Designing a nanobody against a DNA ligase BRCT domain

The target is the BRCT domain of DNA ligase from Nautilia profundicola. Its binding site combines the N-terminal loop, a helix bearing methionines, and the last helix with its tail. Every structure and binding effect described here is computed rather than measured.

Target sequence: VQKTPFTGKTVVLTGTMSKPRSEIKKMLEDMGAKVSSSVSKKTDFVIYGEDAGSKYDKAKKLGVNLLSEDDMWKMLKEGK

Starting nanobody: EVQLVESGGGLVQAGGSLRLSCVASGITISNAYMAWYRQPPGNERDWVATIFKTLILYADSVKGRFTVSRDNAKNTLYLQMNSLEPEDTATYYCWDYANNIWGQGTLVTVSS

Predicted complex (target, then binder):
């Protein structure tokens, strides 16, 4: 797999998204990301949808970057 | 050295079709994260579509009218443009994310 915007990134998904989270997880893994179930200081992004819960709060507490679902789609589409 | 060369642009009447080609060298397109962009006269480049393996994403403005495909044997990326409208008039570019390389572009003019 060649370089993509998500290659080598550790990400956590939280909240309700436009597609099933398992589908989004597989897509991100195909792009070279590691999708983790828990937030840590090693997490590059927490990607959140509607009604995000404790993982969103933990990301804020630890200073982990938060991306909305729309921001994630822009990265996938445009590489930014 | 990576190079991308677009072709297939031209003048077409509204409602018509064109197929653009992007011939790549220095990369293998079957594994590349690539996109089509377009630049209307006097405007910024706009994202059109992205392809990576089986993932293909389209801008809302072109969904259902434009189709991206690849021919791996020719190392060529295609953009099939159907039901063309005057607002599709632009110079079309292919782009390789990993190397941040753009082609020189091919001009598409859609007349009403």
């Amino acid at each position: 797999v060649q370089k993509t915007p998500f290659t080598g990134k550790t990400v956590v998904l939280t909240g309700t998204m436009s597609k099933p989270r398992s589908e989004i997880k597989k897509m991100l893994e195909d792009m070279g990301a590691k999708v983790s179930s828990s937030v840590s200081k090693k997490t590059d992004f927490v990607i959140y949808g509607e009604d995000a819960g404790s993982k969103y709060d933990k990301a804020k507490k630890l200073g982990v970057n938060l991306l909305s679902e729309d921001d994630m789609w822009k990265m996938l589409k445009e590489g930014k | 050295e990576v190079q991308l060369v677009e072709s297939g642009g031209g003048l077409v009447q509204a409602g018509g079709s064109l197929r653009l080609s992007c011939v790549a060298s220095g990369i293998t397109i079957s594994n590349a994260y690539m996109a089509w962009y377009r630049q209307p006269p006097g405007n910024e480049r706009d994202w059109v579509a992205t392809i990576f393996k089986t993932l293909i994403l389209y801008a809302d403005s072109v969904k259902g009218r434009f189709t991206v495909s690849r021919d791996n044997a020719k190392n060529t990326l295609y953009l099939q443009m159907n039901s063309l409208e005057p607002e599709d008039t632009a110079t079309y570019y292919c782009w390789d994310y990993a190397n941040n390389i753009w082609g020189q572009g091919t001009l598409v003019t859609v007349s009403s």

Numbering runs sequentially along each chain, without an antibody scheme. The nanobody's Tyr33, in CDR1, rests on target Thr4, Pro5 and Met31 and hydrogen-bonds to the backbone of Met75 and Leu76. In CDR2, Thr50, Phe52, Leu55 and Leu57 meet the target, as does Tyr97 in CDR3. Framework Tyr37 and Trp47 hydrogen-bond to the target backbone at Glu78 and Lys77, respectively. Each trial mutates the parent, the best nanobody so far.

Trial 1. With methionine in place of Tyr33, tyrosine in place of Phe52 and isoleucine in place of Leu57, how does binding compare with the parent's?

Prediction: It is far worse. No reliable pose emerges, so new contacts are unknown. Methionine lacks the ring and hydroxyl that Tyr33 offers the target, a possible cause, though the mutations cannot be separated.

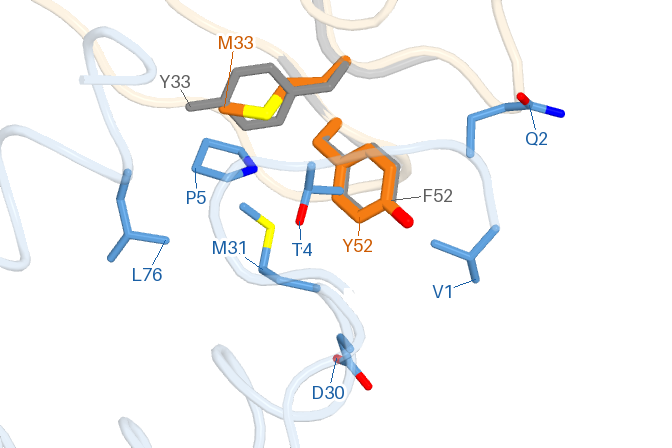
Met33 and Tyr52 near target Thr4, Pro5 and Met31, with old side chains gray, new ones orange and target residues blue. Dashes in these pictures mark polar contacts in a single prediction; the description keeps to bonds found in a majority of the models.

Trial 2. Does a variant with arginine in place of Tyr33, tyrosine in place of Lys53 and lysine in place of Leu55 bind less or more avidly?

Prediction: Far less avidly. Its placement is uncertain. The parent's Tyr33 and Leu55 cover target Met31 and Met27, greasy surfaces that probably suit charges poorly. Lys53, in CDR2, only grazes target Asp30.

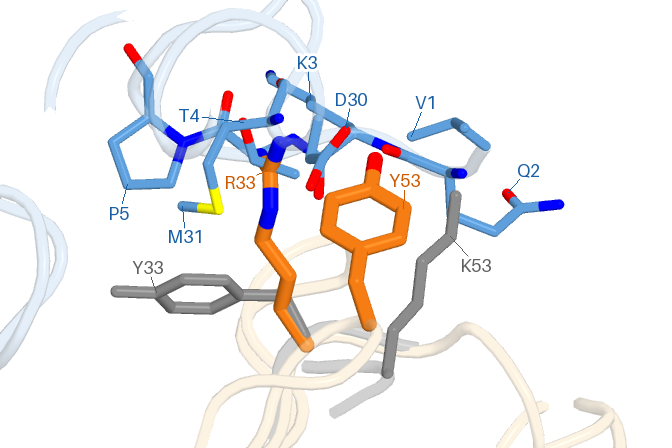
Arg33 and Tyr53 near target Thr4, Asp30 and Met31.

Trial 3. With leucine in place of both Tyr33 and Phe52, and phenylalanine in place of Leu57, does binding go down?

Prediction: Yes, steeply. No dependable complex is found. Both parent rings lie against target Thr4 and Met31, and leucines may keep the hydrophobicity without matching the shape.

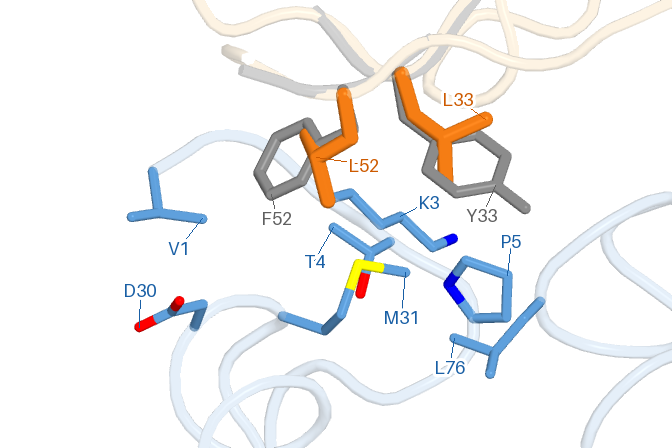
Leu33 and Leu52 near target Thr4, Pro5 and Met31.

Trial 4. Should I prioritize tryptophan in place of Tyr33 with phenylalanine in place of both Thr50 and Tyr97?

Prediction: No, binding falls sharply. The pose is unresolved. All three hydroxyls disappear, and the parent's Thr50 hydrogen-bonds to the backbone of target Lys77. Aromatic rings alone seem insufficient.

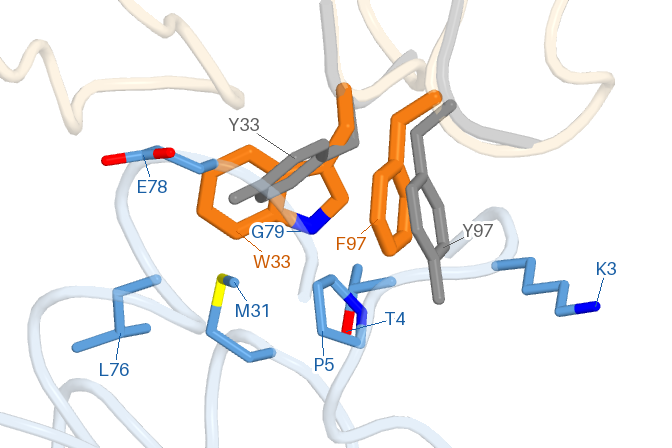
Trp33 and Phe97 near target Thr4, Pro5 and Gly79.

Trial 5. Is binding compromised by aspartate in place of Asn31, asparagine in place of Tyr97 and isoleucine in place of Ala98?

Prediction: Yes, severely. The variant cannot be placed reliably. The parent's Asn31 and Ala98 merely brush target Gln2 and Lys3, whereas Tyr97 covers Lys3, Thr4, Pro5 and Gly79. Small, polar asparagine probably cannot replace that coverage.

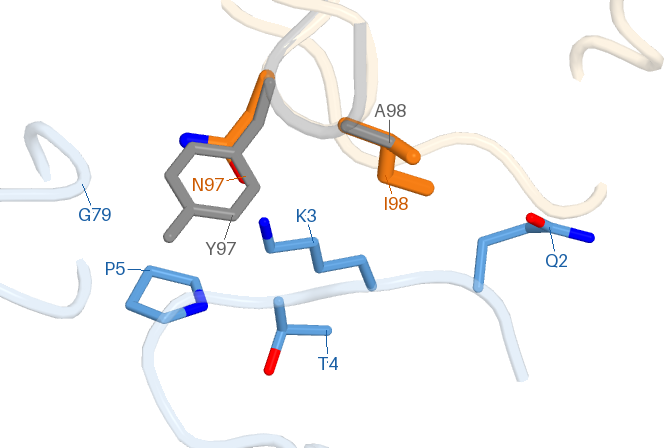
Asn97 and Ile98 near target Lys3, Thr4 and Pro5.

Trial 6. Will lysine in place of Tyr33 and glutamate in place of Tyr97 make binding worse?

Prediction: Yes, much worse. No convincing arrangement appears. Both tyrosines meet target Pro5, and flexible, charged chains are probably poor substitutes for flat faces against a proline ring.

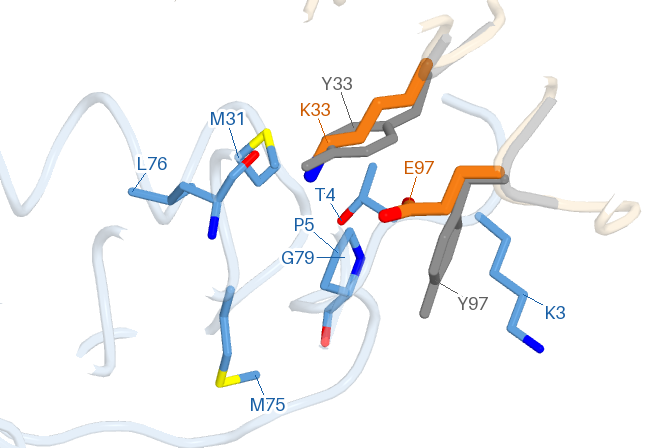
Lys33 and Glu97 near target Thr4, Pro5 and Gly79.

Trial 7. Following arginine in place of Asn31, leucine in place of Tyr33 and histidine in place of Tyr97, how does binding compare?

Prediction: It is far weaker than the parent's. The geometry is uncertain. Histidine keeps a smaller ring for the target's N-terminal loop, but leucine's side chain cannot hydrogen-bond to the target backbone.

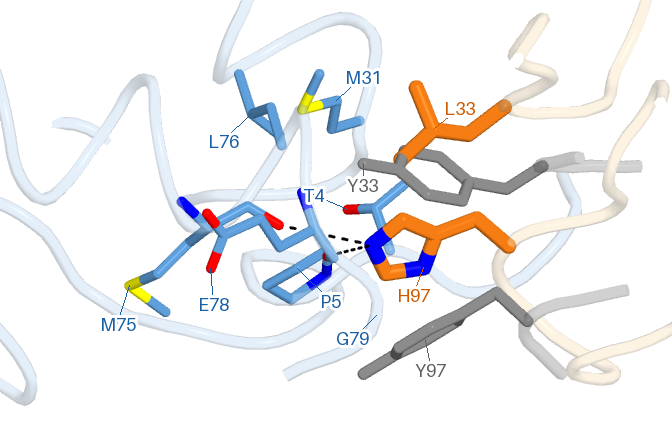
Leu33 and His97 near target Pro5, Met31 and Leu76.

Trial 8. Does valine in place of Phe52, with phenylalanine in place of Tyr97, bind less or more avidly?

Prediction: Much less avidly. No trustworthy pose results. Valine may be too short to reach target Thr4 and Met31, while position 97 loses only its hydroxyl.

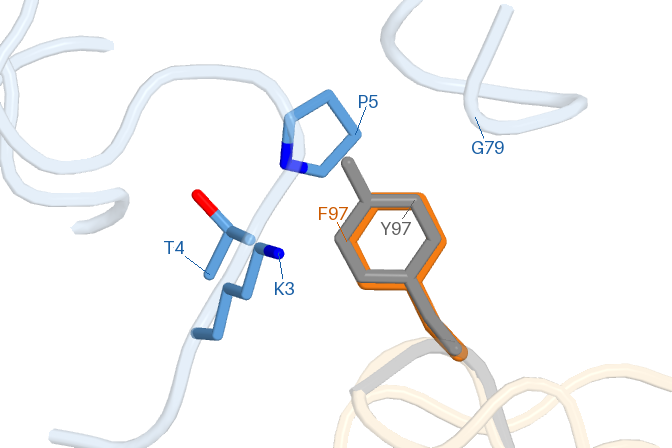
Phe97 near target Lys3, Thr4, Pro5 and Gly79.

Trial 9. With asparagine in place of Phe52 and phenylalanine in place of Tyr97, does binding drop?

Prediction: Yes, greatly. The pose again stays undefined. A polar amide may suit target Met31 poorly, but this trial and the previous one share Phe97, so either position could be responsible.

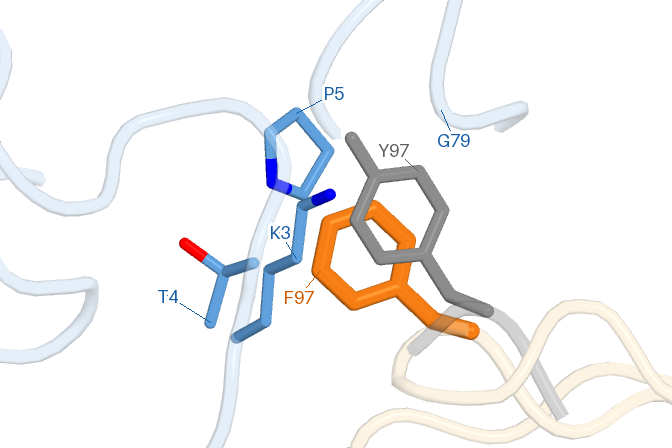
Phe97 beside target residues Lys3 to Pro5 and Gly79.

Trial 10. Should I prioritize methionine in place of Phe52 with tyrosine in place of both Lys53 and Trp95?

Prediction: No, binding falls a long way. No clear docking emerges, although Tyr33 and Tyr97 remain. The parent's Lys53 and CDR3 Trp95 only skim target Asp30 and Glu78, so suspicion falls on losing the ring at 52.

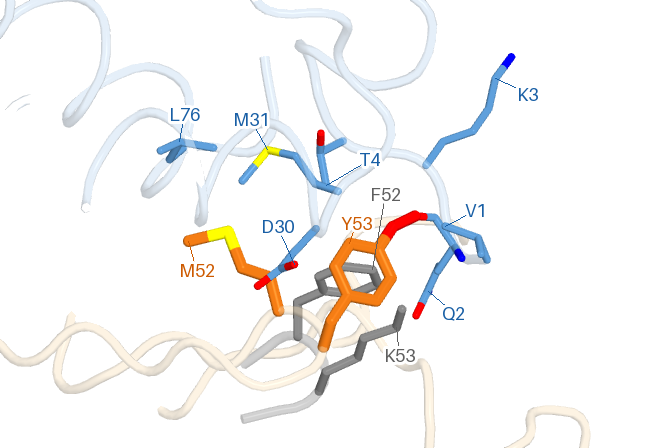
Met52 and Tyr53 near target Thr4, Asp30 and Met31.

Trial 11. Do asparagine in place of Tyr33 and phenylalanine in place of Ala98 compromise binding?

Prediction: Yes, badly. The complex is poorly defined. Asparagine can hydrogen-bond, but probably cannot span from target Pro5 to the Leu76 backbone. Phe98 also adds bulk near target Lys3.

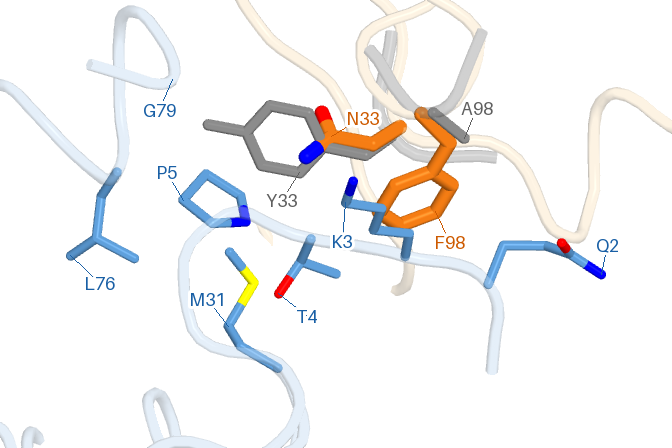
Asn33 and Phe98 near target Lys3, Pro5 and Met31.

Trial 12. Will isoleucine in place of Leu57, phenylalanine in place of Tyr97 and aspartate in place of Ala98 bind worse?

Prediction: Yes, far worse. No firm pose is obtained. Isoleucine changes the shape facing target Leu76 and Lys77. Phe97 recurs, but the parent shows no hydrogen bond from Tyr97, so the contacts leave the loss unexplained.

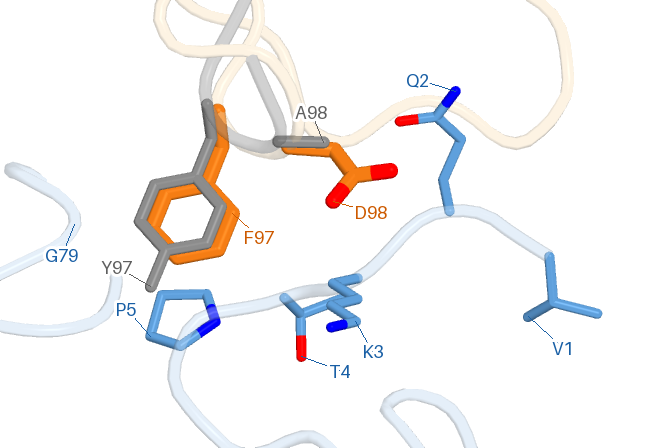
Phe97 and Asp98 near target Lys3, Thr4 and Pro5.

Trial 13. With glutamate in place of Tyr33, methionine in place of Leu57 and tryptophan in place of Tyr97, how does binding compare?

Prediction: It is much worse than the parent's. The placement is unreliable. Glutamate would bring charge beside target Met31 and cannot donate a side-chain hydrogen bond to backbone carbonyls. The other mutations may contribute.

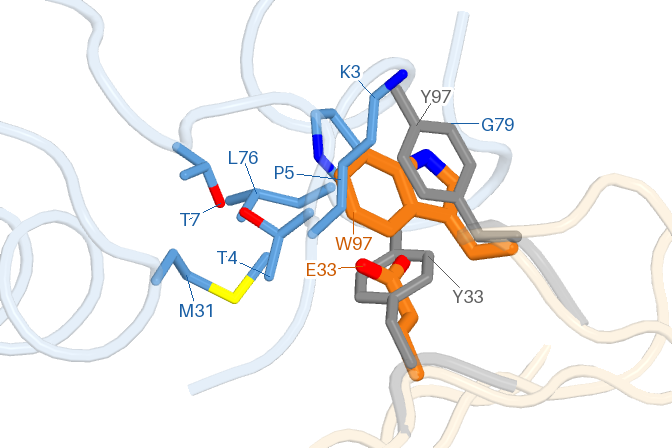
Glu33 and Trp97 near target Thr4, Pro5 and Met31.

Trial 14. Does isoleucine in place of Tyr33, with tyrosine in place of Phe52, bind less or more avidly?

Prediction: Far less avidly. No settled pose appears. Position 52 keeps a ring for target Thr4 and Met31, whereas branched isoleucine lacks the reach and hydroxyl of Tyr33.

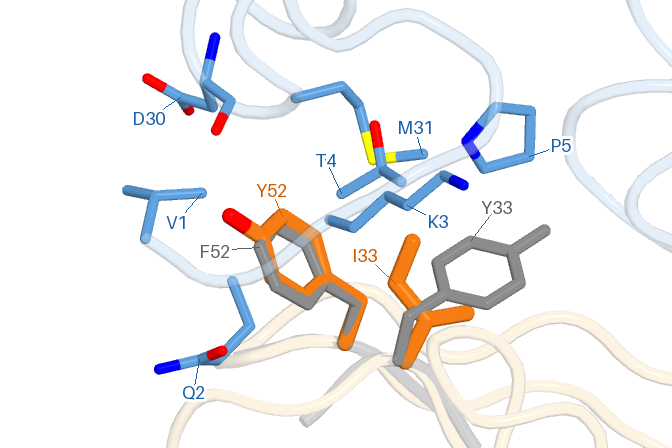
Ile33 and Tyr52 near target Thr4, Pro5 and Met31.

Trial 15. With tyrosine in place of Phe52 and histidine in place of Trp95, does binding go down?

Prediction: No, it goes up. Tyr52 rests on target Thr4 and Met31 just as phenylalanine does, and His95 gives up the faint touch on target Glu78. These contacts do not explain the gain. Tyr52 is evidently tolerated here, which points toward the loss of Tyr33 in trial 14. This variant becomes the parent.

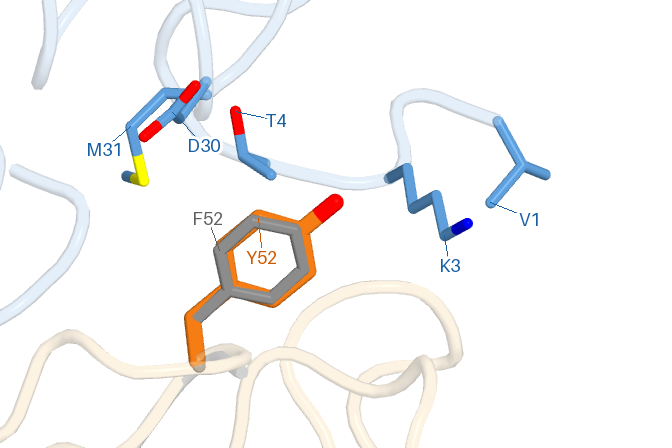
Tyr52 near target Thr4, Asp30 and Met31.

Trial 16. Should I prioritize leucine in place of Lys53 with tryptophan in place of both Leu57 and His95?

Prediction: Yes, binding rises. Trp57 keeps leucine's contacts with target Leu76 and Lys77, offering a broader nonpolar face. The restored Trp95 lies against target Gly79, while Leu53 has no lasting contact.

Tyr33 now also rests on target Gly79 and hydrogen-bonds to the backbone of Lys77 and Gly79, letting go of Met75. Thr50 loses its packing on target Lys77, and Leu55 its firm contact with target Met27. A closer fit to the target's tail may explain the gain, and all three mutations carry forward.

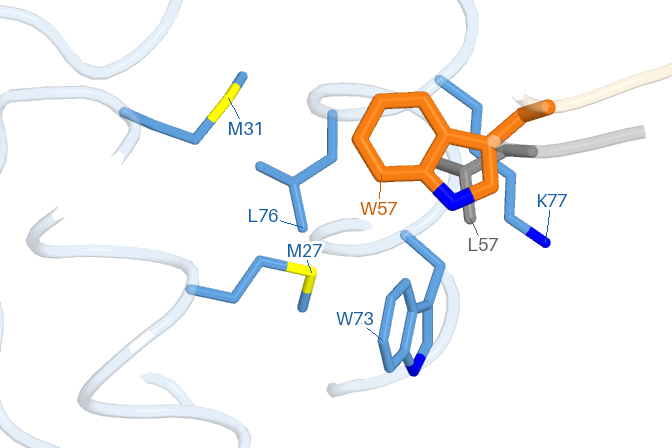
Trp57 near target Trp73, Leu76 and Lys77.

Trial 17. Is binding compromised by alanine in place of Ser30, tyrosine in place of Leu55 and aspartate in place of Asn100?

Prediction: No, it is strengthened. Where Leu55 only grazes target Met27 and Met31, Tyr55 lies on Met27 and Asp30 and hydrogen-bonds to Asp30. A ring with a polar tip suits this mixed surface. The nanobody's Tyr52 also gains contact with target Gln2 and a hydrogen bond to the Asp30 backbone. Positions 30 and 100 make no stable contact before or after, so Tyr55 is the likeliest contributor, though it is not tested alone. All three are kept.

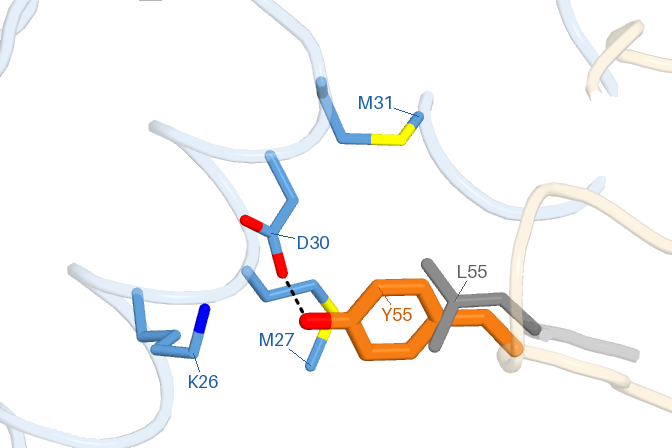
Tyr55 near target Lys26, Met27, Asp30 and Met31.

The trial 17 design is the best overall, with a confidently modelled interface and predicted binding far better than the start's. It carries Ala30, Tyr52, Leu53, Tyr55, Trp57 and Asp100.

Final nanobody: EVQLVESGGGLVQAGGSLRLSCVASGITIANAYMAWYRQPPGNERDWVATIYLTYIWYADSVKGRFTVSRDNAKNTLYLQMNSLEPEDTATYYCWDYANDIWGQGTLVTVSS

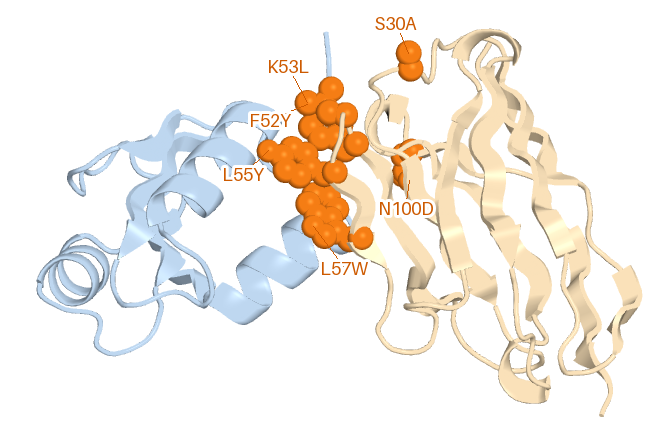
The final complex, target pale blue and nanobody pale orange, with side chains that differ from the start as orange spheres.

The predictions favor aromatic side chains that cover the target's nonpolar patches while hydrogen-bonding at their edges. Keep the nanobody's Tyr33 over target Thr4, Pro5 and Met31, reaching the backbone of Leu76, Lys77 and Gly79, and Tyr97 against the N-terminal loop. Tyrosines at 52 and 55 suit target Met31, Met27 and Asp30, and tryptophans at 57 and 95 suit target Lys77 and the Gly79–Lys80 tail, respectively. Retain the backbone hydrogen bonds made by the nanobody's Tyr37, Trp47 and Thr50.

Avoid replacing Tyr33 or Tyr97, even with other aromatics, or removing the ring at 52. Every such variant is predicted to bind far worse, although each carries several mutations, so these preferences remain inferences.